Biochemist: Which surface of the target does the binder cover?

Structural biologist: The target is an RNA-binding S4 domain-containing protein from Flavobacteriales, and the binder, an 87-residue helical minibinder, lies across its last two helices and nearby loops. Every structure and binding effect we discuss is computed rather than measured.

Biochemist: The target sequence is MRVDKYLWCIRVFKTRSISAAACKSGKVQVGGEQVKASFEVRAGQEISIRKGPIHFKWQVLSIPKNRVGPKLVEEYAVDRTDPMELEKLKLLQAAQTETRRNKLGRPTKKDRRDLDKFFD

The starting binder is QSEEKRRRLRRRIRLLRRILERALEKKENDADMFFFIARQLEILVRKMKSKELTEAFKRAYRRARRDPSKAPEIFREALEAFEKALQ

Backbone model:
């Protein structure tokens, strides 16, 4: 199974398009190496996924036939994300609440200008 | 309320320092990390409302913006100073 489809199947990404874009932008690694969206996933591999400043990690147990429900994800993959990354996620989520931001997202040009203005 | 707020701020600063130490060890220094930390500094400035600390973070942000290769070190130094000020 293609890695972009696999990550969509285990609900790392909401859509196939978002998953493929993450691979193309170098956000997805297997065994420490960046992979193309078409990379064939095998059981036992570790997949690292970058979403903004957060590095997620999943170990492949098996390959699903299609996108699985949230409760079934653990049958196909084990979450190996570093606890420090989970603490970063908590800080990011708290920042979204404190600044009225609703998404785990990359900084935009507007975000950069707003920070430059704030620290001016 | 004030004491609880200070305890939460100290915990946040310690966590941010650990994140930066880890990033320095791994030589992780990209735009996502830069703006993640900068956003956290903005929050600290808004919560503390200290003129002295605000100016220190402004100087750190400007230095880091001019020389992004040194940003994690610059931000770590600023957070260390802030943590001492909270003592």
């Amino acid at each position: 199974m293609r890695v972009d489809k696999y990550l969509w199947c285990i609900r790392v990404f909401k859509t196939r398009s978002i998953s493929a874009a993450a691979c193309k932008s170098g956000k997805v690694q297997v065994g420490g190496e960046q992979v193309k969206a078409s990379f064939e996933v095998r059981a036992g591999q570790e997949i690292s996924i970058r979403k903004g400043p957060i590095h997620f990690k999943w170990q492949v147990l098996s390959i699903p036939k299609n996108r699985v429900g949230p409760k079934l994800v653990e049958e196909y993959a084990v979450d190996r994300t570093d606890p420090m990354e989970l603490e970063k996620l908590k800080l990011l989520q708290a920042a979204q609440t404190e600044t009225r931001r609703n998404k785990l997202g990359r900084p935009t040009k507007k975000d950069r200008r707003d920070l430059d203005k704030f620290f001016d | 309320q004030s004491e609880e707020k200070r305890r939460r701020l100290r915990r946040r600063i310690r966590l941010l320092r650990r994140i930066l130490e880890r990033a320095l060890e791994k030589k992780e220094n990209d735009a996502d990390m830069f703006f993640f930390i900068a956003r956290q500094l903005e929050i600290l400035v808004r919560k503390m409302k200290s003129k002295e600390l605000t100016e220190a973070f402004k100087r750190a942000y400007r230095r880091a913006r001019r020389d992004p290769s040194k940003a994690p070190e610059i931000f770590r130094e600023a957070l260390e100073a802030f943590e001492k000020a909270l003592q």

Our baseline is always the best design so far. The first variant is Phe35→Ser + Lys47→Gly. The binder's Phe35 rests on the target's Pro107, Arg112 and Leu115, and Lys47 pairs with target Glu98. Is predicted binding tighter or looser?

Structural biologist: Far looser, with no reliable pose. Losing a large nonpolar surface and a salt bridge could each matter, and glycine may destabilize the helix.

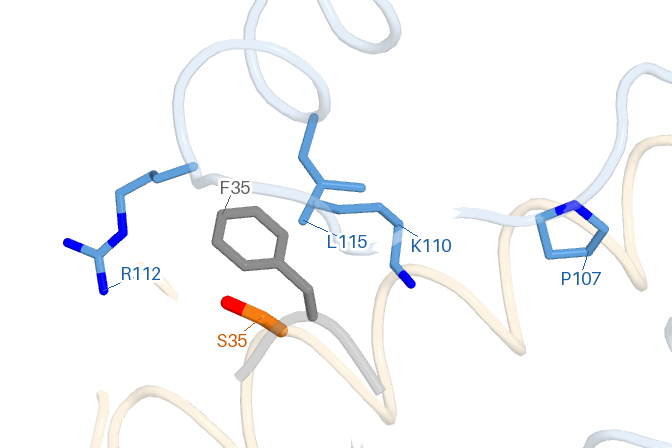
Phe35→Ser near Pro107, Arg112 and Leu115, with the old side chain gray, the new one orange and target residues blue. These views use one predicted model apiece and draw its polar contacts as dashes; the discussion ignores those that don't recur across predictions.

Biochemist: In Met33→Phe + Thr54→Glu, the old methionine only grazes target Lys88, and the threonine has no lasting contact. What is the net effect?

Structural biologist: A predicted gain, so this becomes the baseline. Phe33 lies against Lys88, while Glu54 stays clear of the target. Salt bridges also form from binder Lys26 to Asp82 and Glu28 to Lys88. The ring may suit lysine's nonpolar stem, but neither change is isolated.

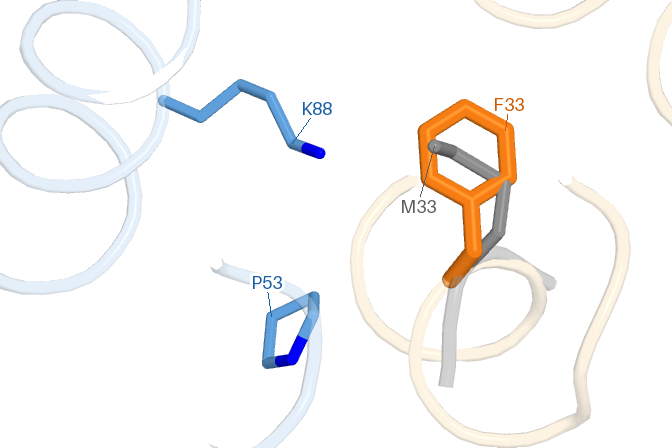
Met33→Phe beside target Pro53 and Lys88.

Biochemist: Lys26→Met + Glu42→Trp replaces that partner of Asp82 and a glutamate lying against target Leu115, Phe118 and Phe119. True or false: modelled binding weakens.

Structural biologist: True, and greatly; no trustworthy pose emerges. Methionine cannot keep the salt bridge, and tryptophan may be too bulky even for this hydrophobic patch.

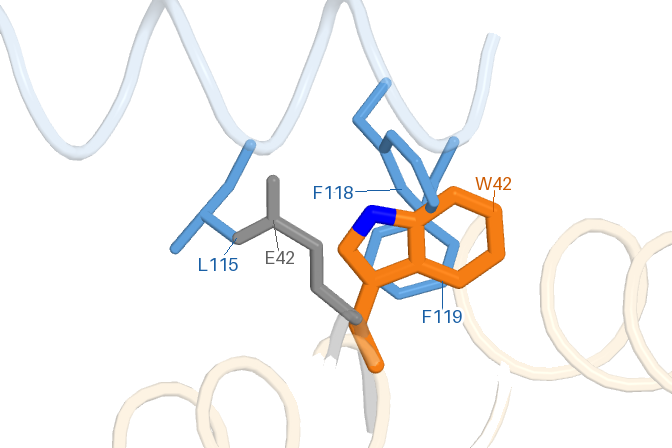
Glu42→Trp, overlaid on the earlier pose, with target Leu115, Phe118 and Phe119.

Biochemist: Binder Lys5 has no regular partner, and Arg65 pairs with target Asp116. Say what Lys5→Glu + Arg65→Lys does to the interaction.

Structural biologist: Nothing notable is predicted, so the baseline stays. Glu5 remains off the interface and Lys65 keeps the salt bridge, suggesting either positive side chain serves.

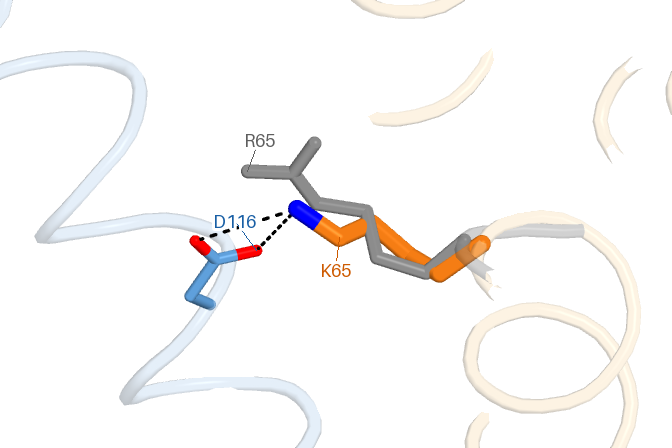
Arg65→Lys beside target Asp116.

Biochemist: Binder Asp32 pairs with Arg50 and sits against Gly52 and Pro53, while Gln40 hydrogen-bonds to the backbone of target Leu91. Does Asp32→Gln + Gln40→Leu hold on as well?

Structural biologist: No, it is expected to hold far less well, and its placement is uncertain. Glutamine offers Arg50 no charge, and leucine's side chain cannot hydrogen-bond; either could contribute.

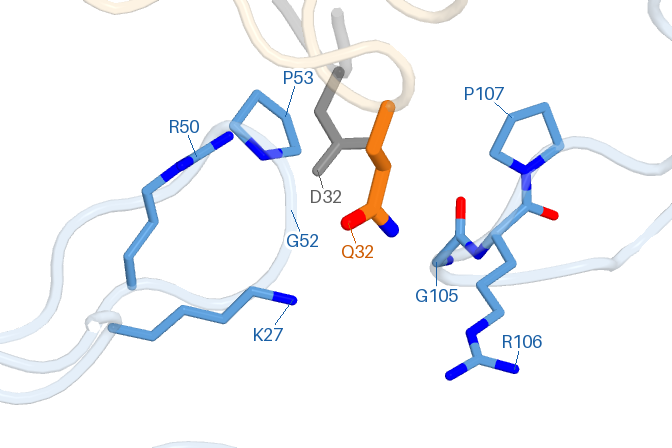
Asp32→Gln near target Arg50, Gly52 and Pro53.

Biochemist: Asp32→Thr + Tyr61→Ile changes that aspartate again, plus a tyrosine that touches target Leu115, Asp116 and Phe119 and hydrogen-bonds to Asp116. Does computed binding go down?

Structural biologist: Yes, steeply. Thr32 still touches Gly52 and Pro53 but only hydrogen-bonds to Arg50, and Ile61 reaches just Phe118. Both replacements of Asp32 remove its charge, which hints that it matters, though each has a companion change.

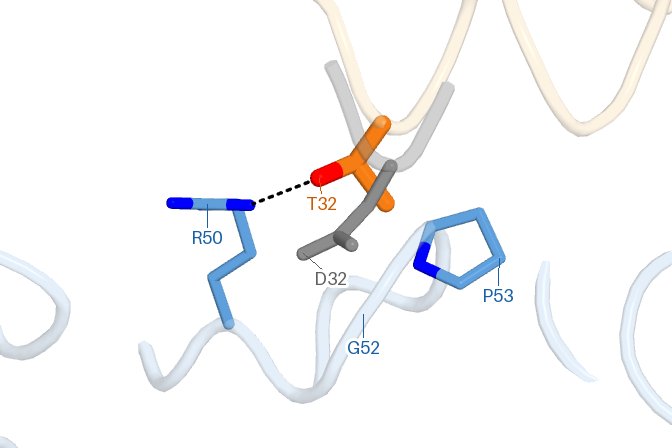
Asp32→Thr with target Arg50, Gly52 and Pro53.

Biochemist: Next is Arg39→Leu + Glu42→Arg. Binder Arg39 pairs with Asp111 and touches Leu115; Glu42 lies on the hydrophobic patch. Tighter or looser?

Structural biologist: Neither; predicted affinity about matches the baseline, which stays. Leu39 merely brushes Arg101 and Leu115, while Arg42 rests on Leu115 and Phe118. Position 42 may be contributing its stem more than its charge here.

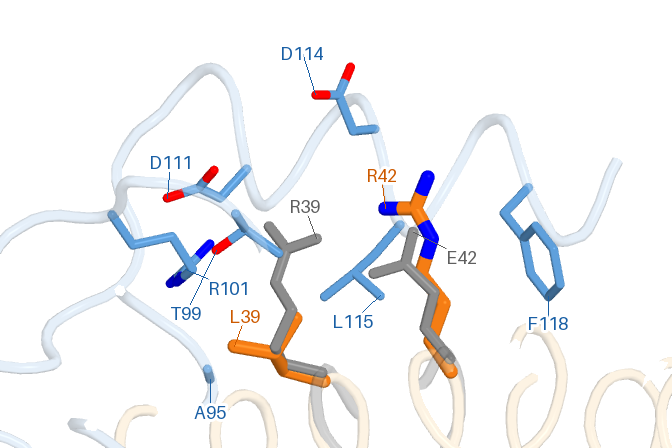
Arg39→Leu + Glu42→Arg among target Arg101, Asp111, Leu115 and Phe118.

Biochemist: Leu41→Phe + Glu42→Asp shortens that glutamate and enlarges a leucine touching target Phe119. What is the net effect?

Structural biologist: A predicted loss. Neither new residue keeps a stable contact, and binder Phe35, Arg39 and Arg46 lose their hold on Leu115 or Phe118. Aspartate may be too short, or the new ring may disturb the fit.

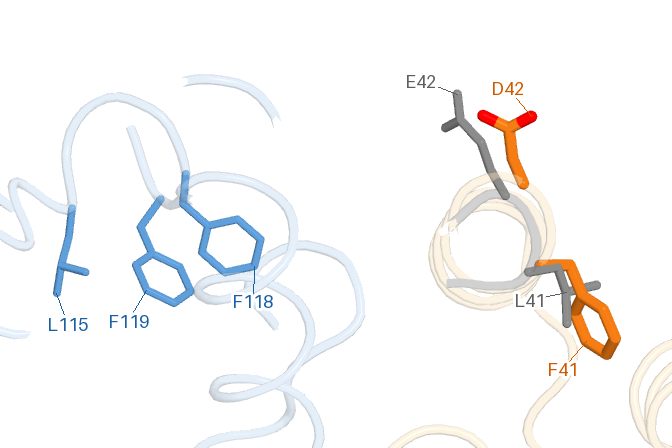
Leu41→Phe + Glu42→Asp near target Leu115, Phe118 and Phe119.

Biochemist: In the binder's first helix, Leu15 contacts Glu87 and Leu91, and Ile19 contacts Met84 and Lys88. True or false: Leu15→Tyr + Ile19→Lys weakens modelled binding.

Structural biologist: True, severely, leaving no dependable pose. Lysine would bring positive charge beside Lys88, and tyrosine may crowd a spot that fits leucine.

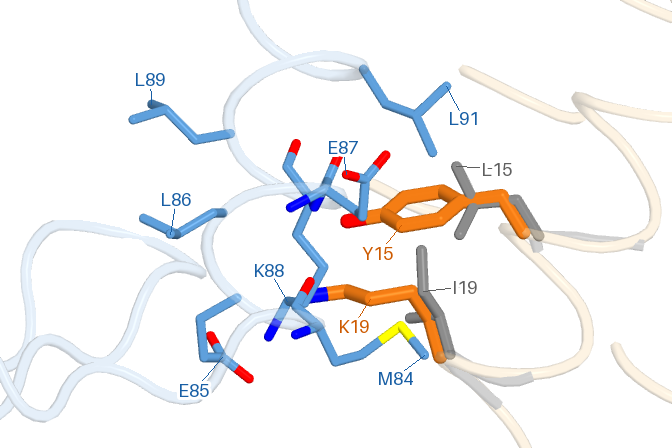
Leu15→Tyr + Ile19→Lys, overlaid on the earlier pose, with target Met84, Glu87, Lys88 and Leu91.

Biochemist: Binder Phe35 now touches Arg112 and Leu115, and Phe36 nestles among Pro53, Lys88, Leu91 and Leu92. Say what Phe35→Met + Phe36→Tyr does.

Structural biologist: The predicted interaction holds, and the baseline stays. Met35 spans Pro107, Asp111, Arg112 and Leu115. Tyr36 loses Leu91 but keeps the rest and hydrogen-bonds to the Lys88 backbone. Both seem large enough to fill their sites.

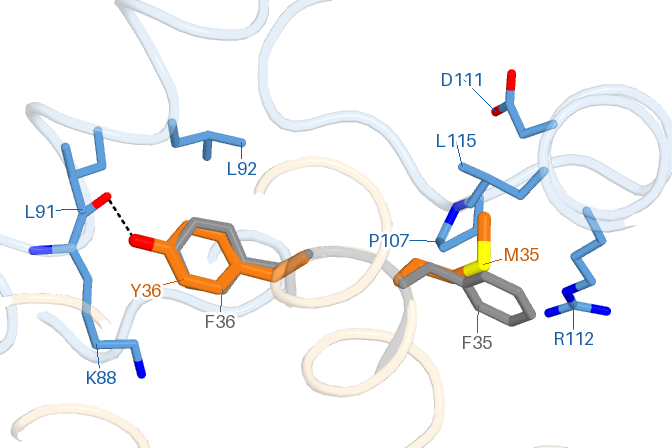
Phe35→Met + Phe36→Tyr with target Lys88, Leu92, Pro107, Arg112 and Leu115.

Biochemist: Binder Ala38 touches Leu115, and Arg46 leans on Phe118. Does Ala38→Met + Arg46→Tyr hold on as well?

Structural biologist: Yes, and it is predicted to hold better, making it the baseline. The pose shifts: Tyr46 lies against target Arg101 and hydrogen-bonds to it, while Met38 has no lasting contact. Binder Asn29 gains Phe119, Ala31 gains Leu115 and Asp116, and Glu42 leaves the hydrophobic patch. Tyrosine plausibly suits Arg101 better than another arginine would, but the credit belongs to the pair.

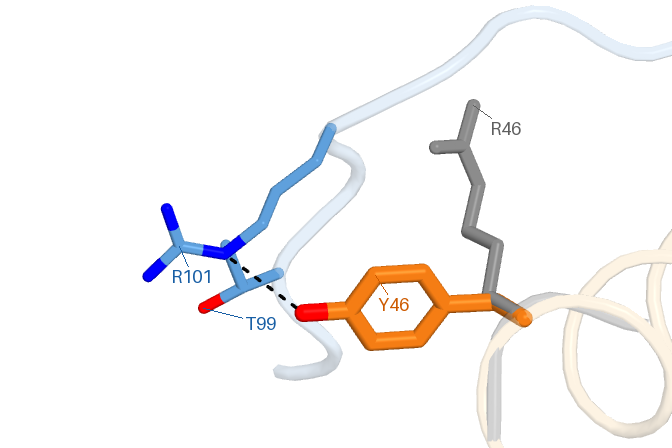
Arg46→Tyr near target Thr99 and Arg101, with the old binder overlaid on the new pose.

Biochemist: Binder Asp30 forms a salt bridge with Arg50, and Ile43 touches Ala95 and Glu98. After Asp30→Ile + Ile43→Leu, does computed binding go down?

Structural biologist: Yes, sharply, with no convincing pose. Taking an acidic partner from Arg50 is a plausible cause, though leucine's different branching could also fit poorly.

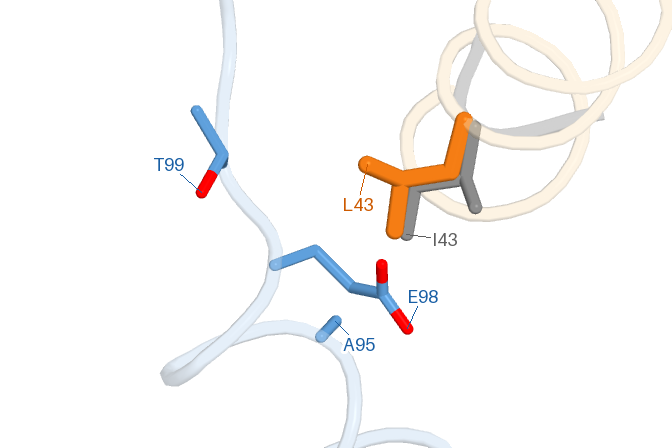
Ile43→Leu, overlaid on the earlier pose, with target Ala95, Glu98 and Thr99.

Biochemist: Now Phe35→Ala + Glu42→Arg. In this baseline, Phe35 covers target Pro107, Asp111, Arg112 and Leu115, and Glu42 pairs with target Arg100. Tighter or looser?

Structural biologist: Looser, by prediction. Neither new residue holds a contact, and binder Val45 leaves Leu104. Like serine, alanine probably leaves the site at 35 underfilled, although the salt bridge to Arg100 goes too.

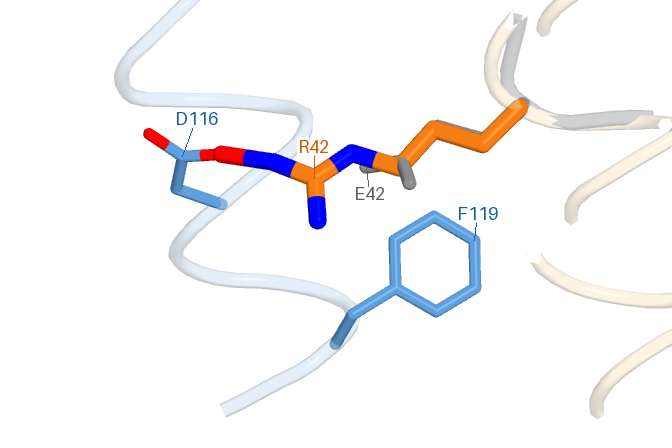
Glu42→Arg with target Asp116 and Phe119, the old binder overlaid on the new pose.

Biochemist: Binder Ala31 sits against Leu115 and Asp116. Arg39 now hydrogen-bonds to the Ala95 backbone and touches Arg100 despite their like charges. What is the net effect of Ala31→Glu + Arg39→Leu?

Structural biologist: A predicted loss. Glu31 finds no partner, Leu39 rests on Ala95 and Leu115, and binder Asp32 loses a salt bridge to Arg112. Asp116 may repel the glutamate. Leu39 was tolerated before, but in another pose and pairing.

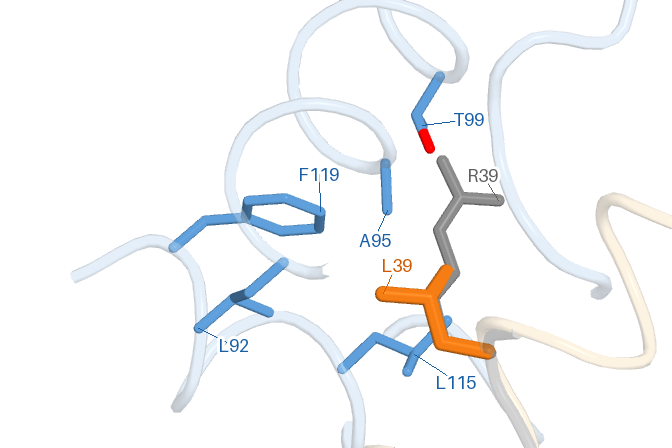
Arg39→Leu near target Ala95 and Leu115, with the old binder overlaid on the new pose.

Biochemist: Gln40→Ile + Glu42→Arg gives up the hydrogen bond to target Leu91 and the salt bridge to Arg100. True or false: modelled binding weakens.

Structural biologist: False; it barely shifts, and the baseline stays. Ile40 lies against Leu91, Arg42 hydrogen-bonds to the Gly105 backbone, and binder Arg39 gains contacts around Ala95. These may offset the losses, so neither original bond looks indispensable.

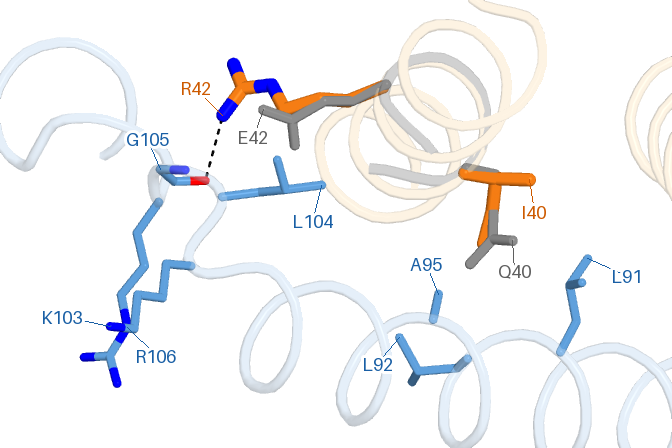
Gln40→Ile + Glu42→Arg with target Leu91, Ala95 and Gly105.

Biochemist: Say what Glu42→Arg + Tyr46→Arg does, replacing the partners of target Arg100 and Arg101.

Structural biologist: It greatly loosens the predicted interaction. Neither arginine settles on the target, and binder Ala31 loses Leu115 and Asp116. Since Arg42 is tolerated in other pairings, adding both positive charges beside this basic loop may be the difficulty.

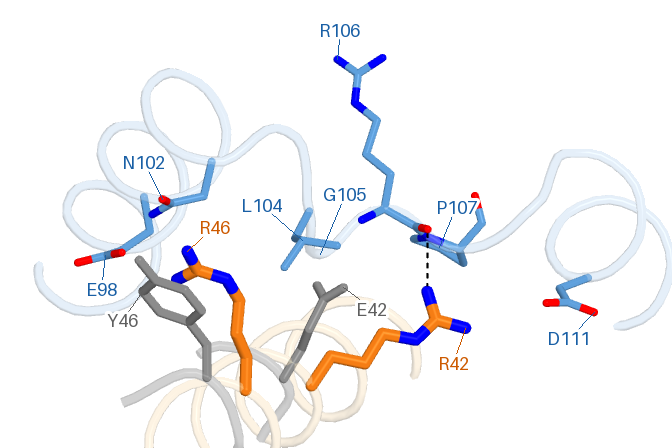
Glu42→Arg + Tyr46→Arg near target Asn102, Leu104, Gly105 and Arg106.

Biochemist: Binder Glu28 touches His55 and pairs with Lys88, close to Glu85; Phe36 sits among Pro53, Lys88, Leu91 and Leu92. Does Glu28→Asp + Phe36→Met hold on as well?

Structural biologist: No, far less well in the prediction. Asp28 just skims His55, without the salt bridge, and Met36 keeps Pro53 and Lys88 but neither leucine. Shorter reach and the missing ring are both plausible causes.

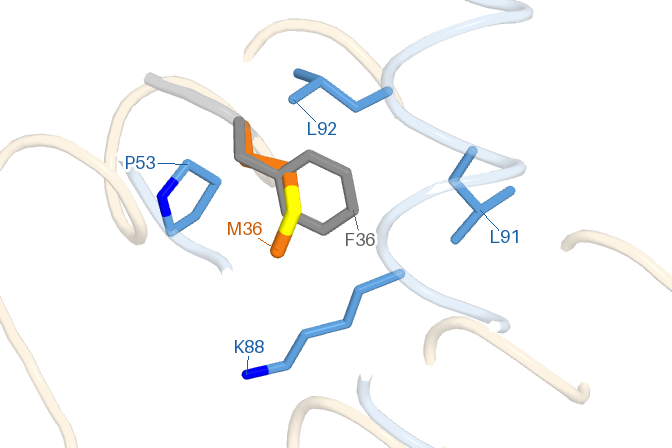
Phe36→Met with target Pro53, Lys88, Leu91 and Leu92.

Biochemist: Phe35→Tyr + Tyr46→Lys alters the ring between target Pro107 and Leu115 and replaces the partner of Arg101. Does computed binding go down?

Structural biologist: No, it stays level, and the baseline is kept. The pose shifts, with Tyr35 touching Arg112 and Leu115 and hydrogen-bonding to Asp116. Lys46 rests on Phe118, and binder Met38 gains Leu115 and Phe119. A positive residue at 46 seems acceptable when it lies on Phe118.

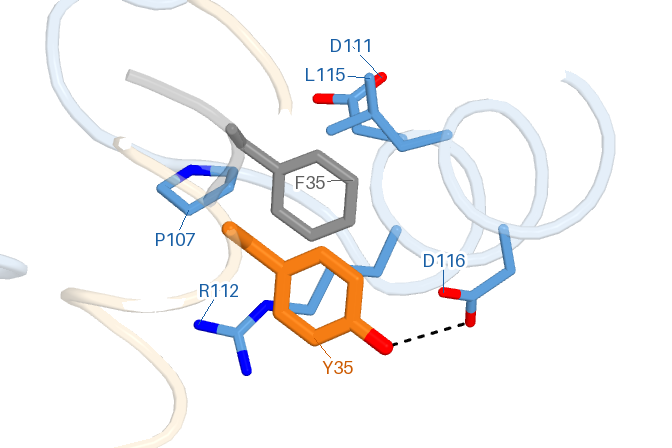
Phe35→Tyr with target Pro107, Arg112, Leu115 and Asp116.

Biochemist: Phe36→Leu + Arg39→Phe replaces the ring beside target Leu91 and Leu92 and the arginine bonded to the Ala95 backbone. Tighter or looser?

Structural biologist: Predicted to be looser. Leu36 keeps Pro53, Lys88 and Leu92 but misses Leu91, Phe39 touches Pro107 instead, and binder Tyr46 loses its hydrogen bond to Arg101. This fits a preference for a ring at 36, though Phe39 may share the blame.

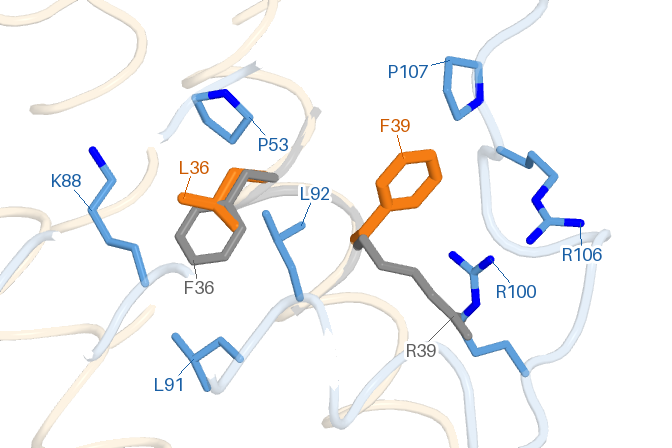
Phe36→Leu + Arg39→Phe with target Pro53, Lys88, Leu91, Leu92 and Pro107.

Biochemist: Which design is best overall?

Structural biologist: The one carrying Met33→Phe + Thr54→Glu and Ala38→Met + Arg46→Tyr. Its predicted binding is far better than the start's, with a confidently modelled interface. Glu54 now touches target Leu104, but Phe33 and Met38 have no steady contact, so contacts explain the gain only partly.

Its sequence is QSEEKRRRLRRRIRLLRRILERALEKKENDADFFFFIMRQLEILVYKMKSKELEEAFKRAYRRARRDPSKAPEIFREALEAFEKALQ

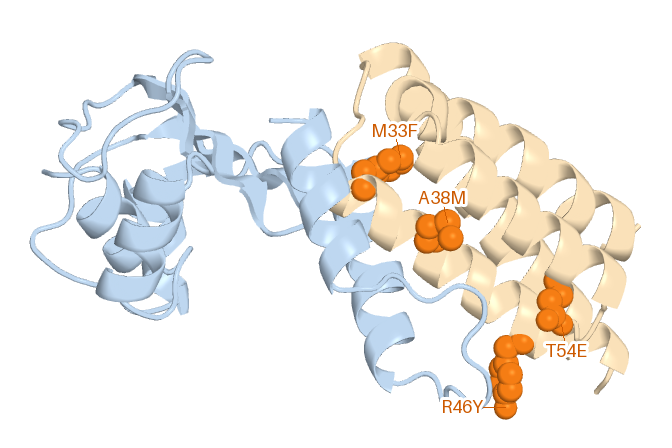
The final complex, target pale blue and binder pale orange, with side chains that differ from the start as orange spheres.

Biochemist: What does this target want from a binder?

Structural biologist: With the caution that changes always come in pairs, the predictions favor a hydrophobic center: an aromatic ring at binder position 36 against Pro53, Lys88 and Leu92, a large residue such as Phe, Tyr or Met at 35 against Arg112 and Leu115, and Leu15 and Ile19 along the helix bearing Met84 and Leu91. Around it, they favor binder Asp30 and Asp32 facing Arg50, Glu28 reaching Lys88, and Lys26 and Lys47 facing Asp82 and Glu98. In the final pose, a small residue at 31 fits against Leu115 and Asp116, and tyrosine at 46 suits Arg101.

They disfavor shrinking 35, losing the ring at 36, removing the acids near Arg50, placing charge at 19 or 31, tryptophan or aspartate at 42, and arginines at both 42 and 46.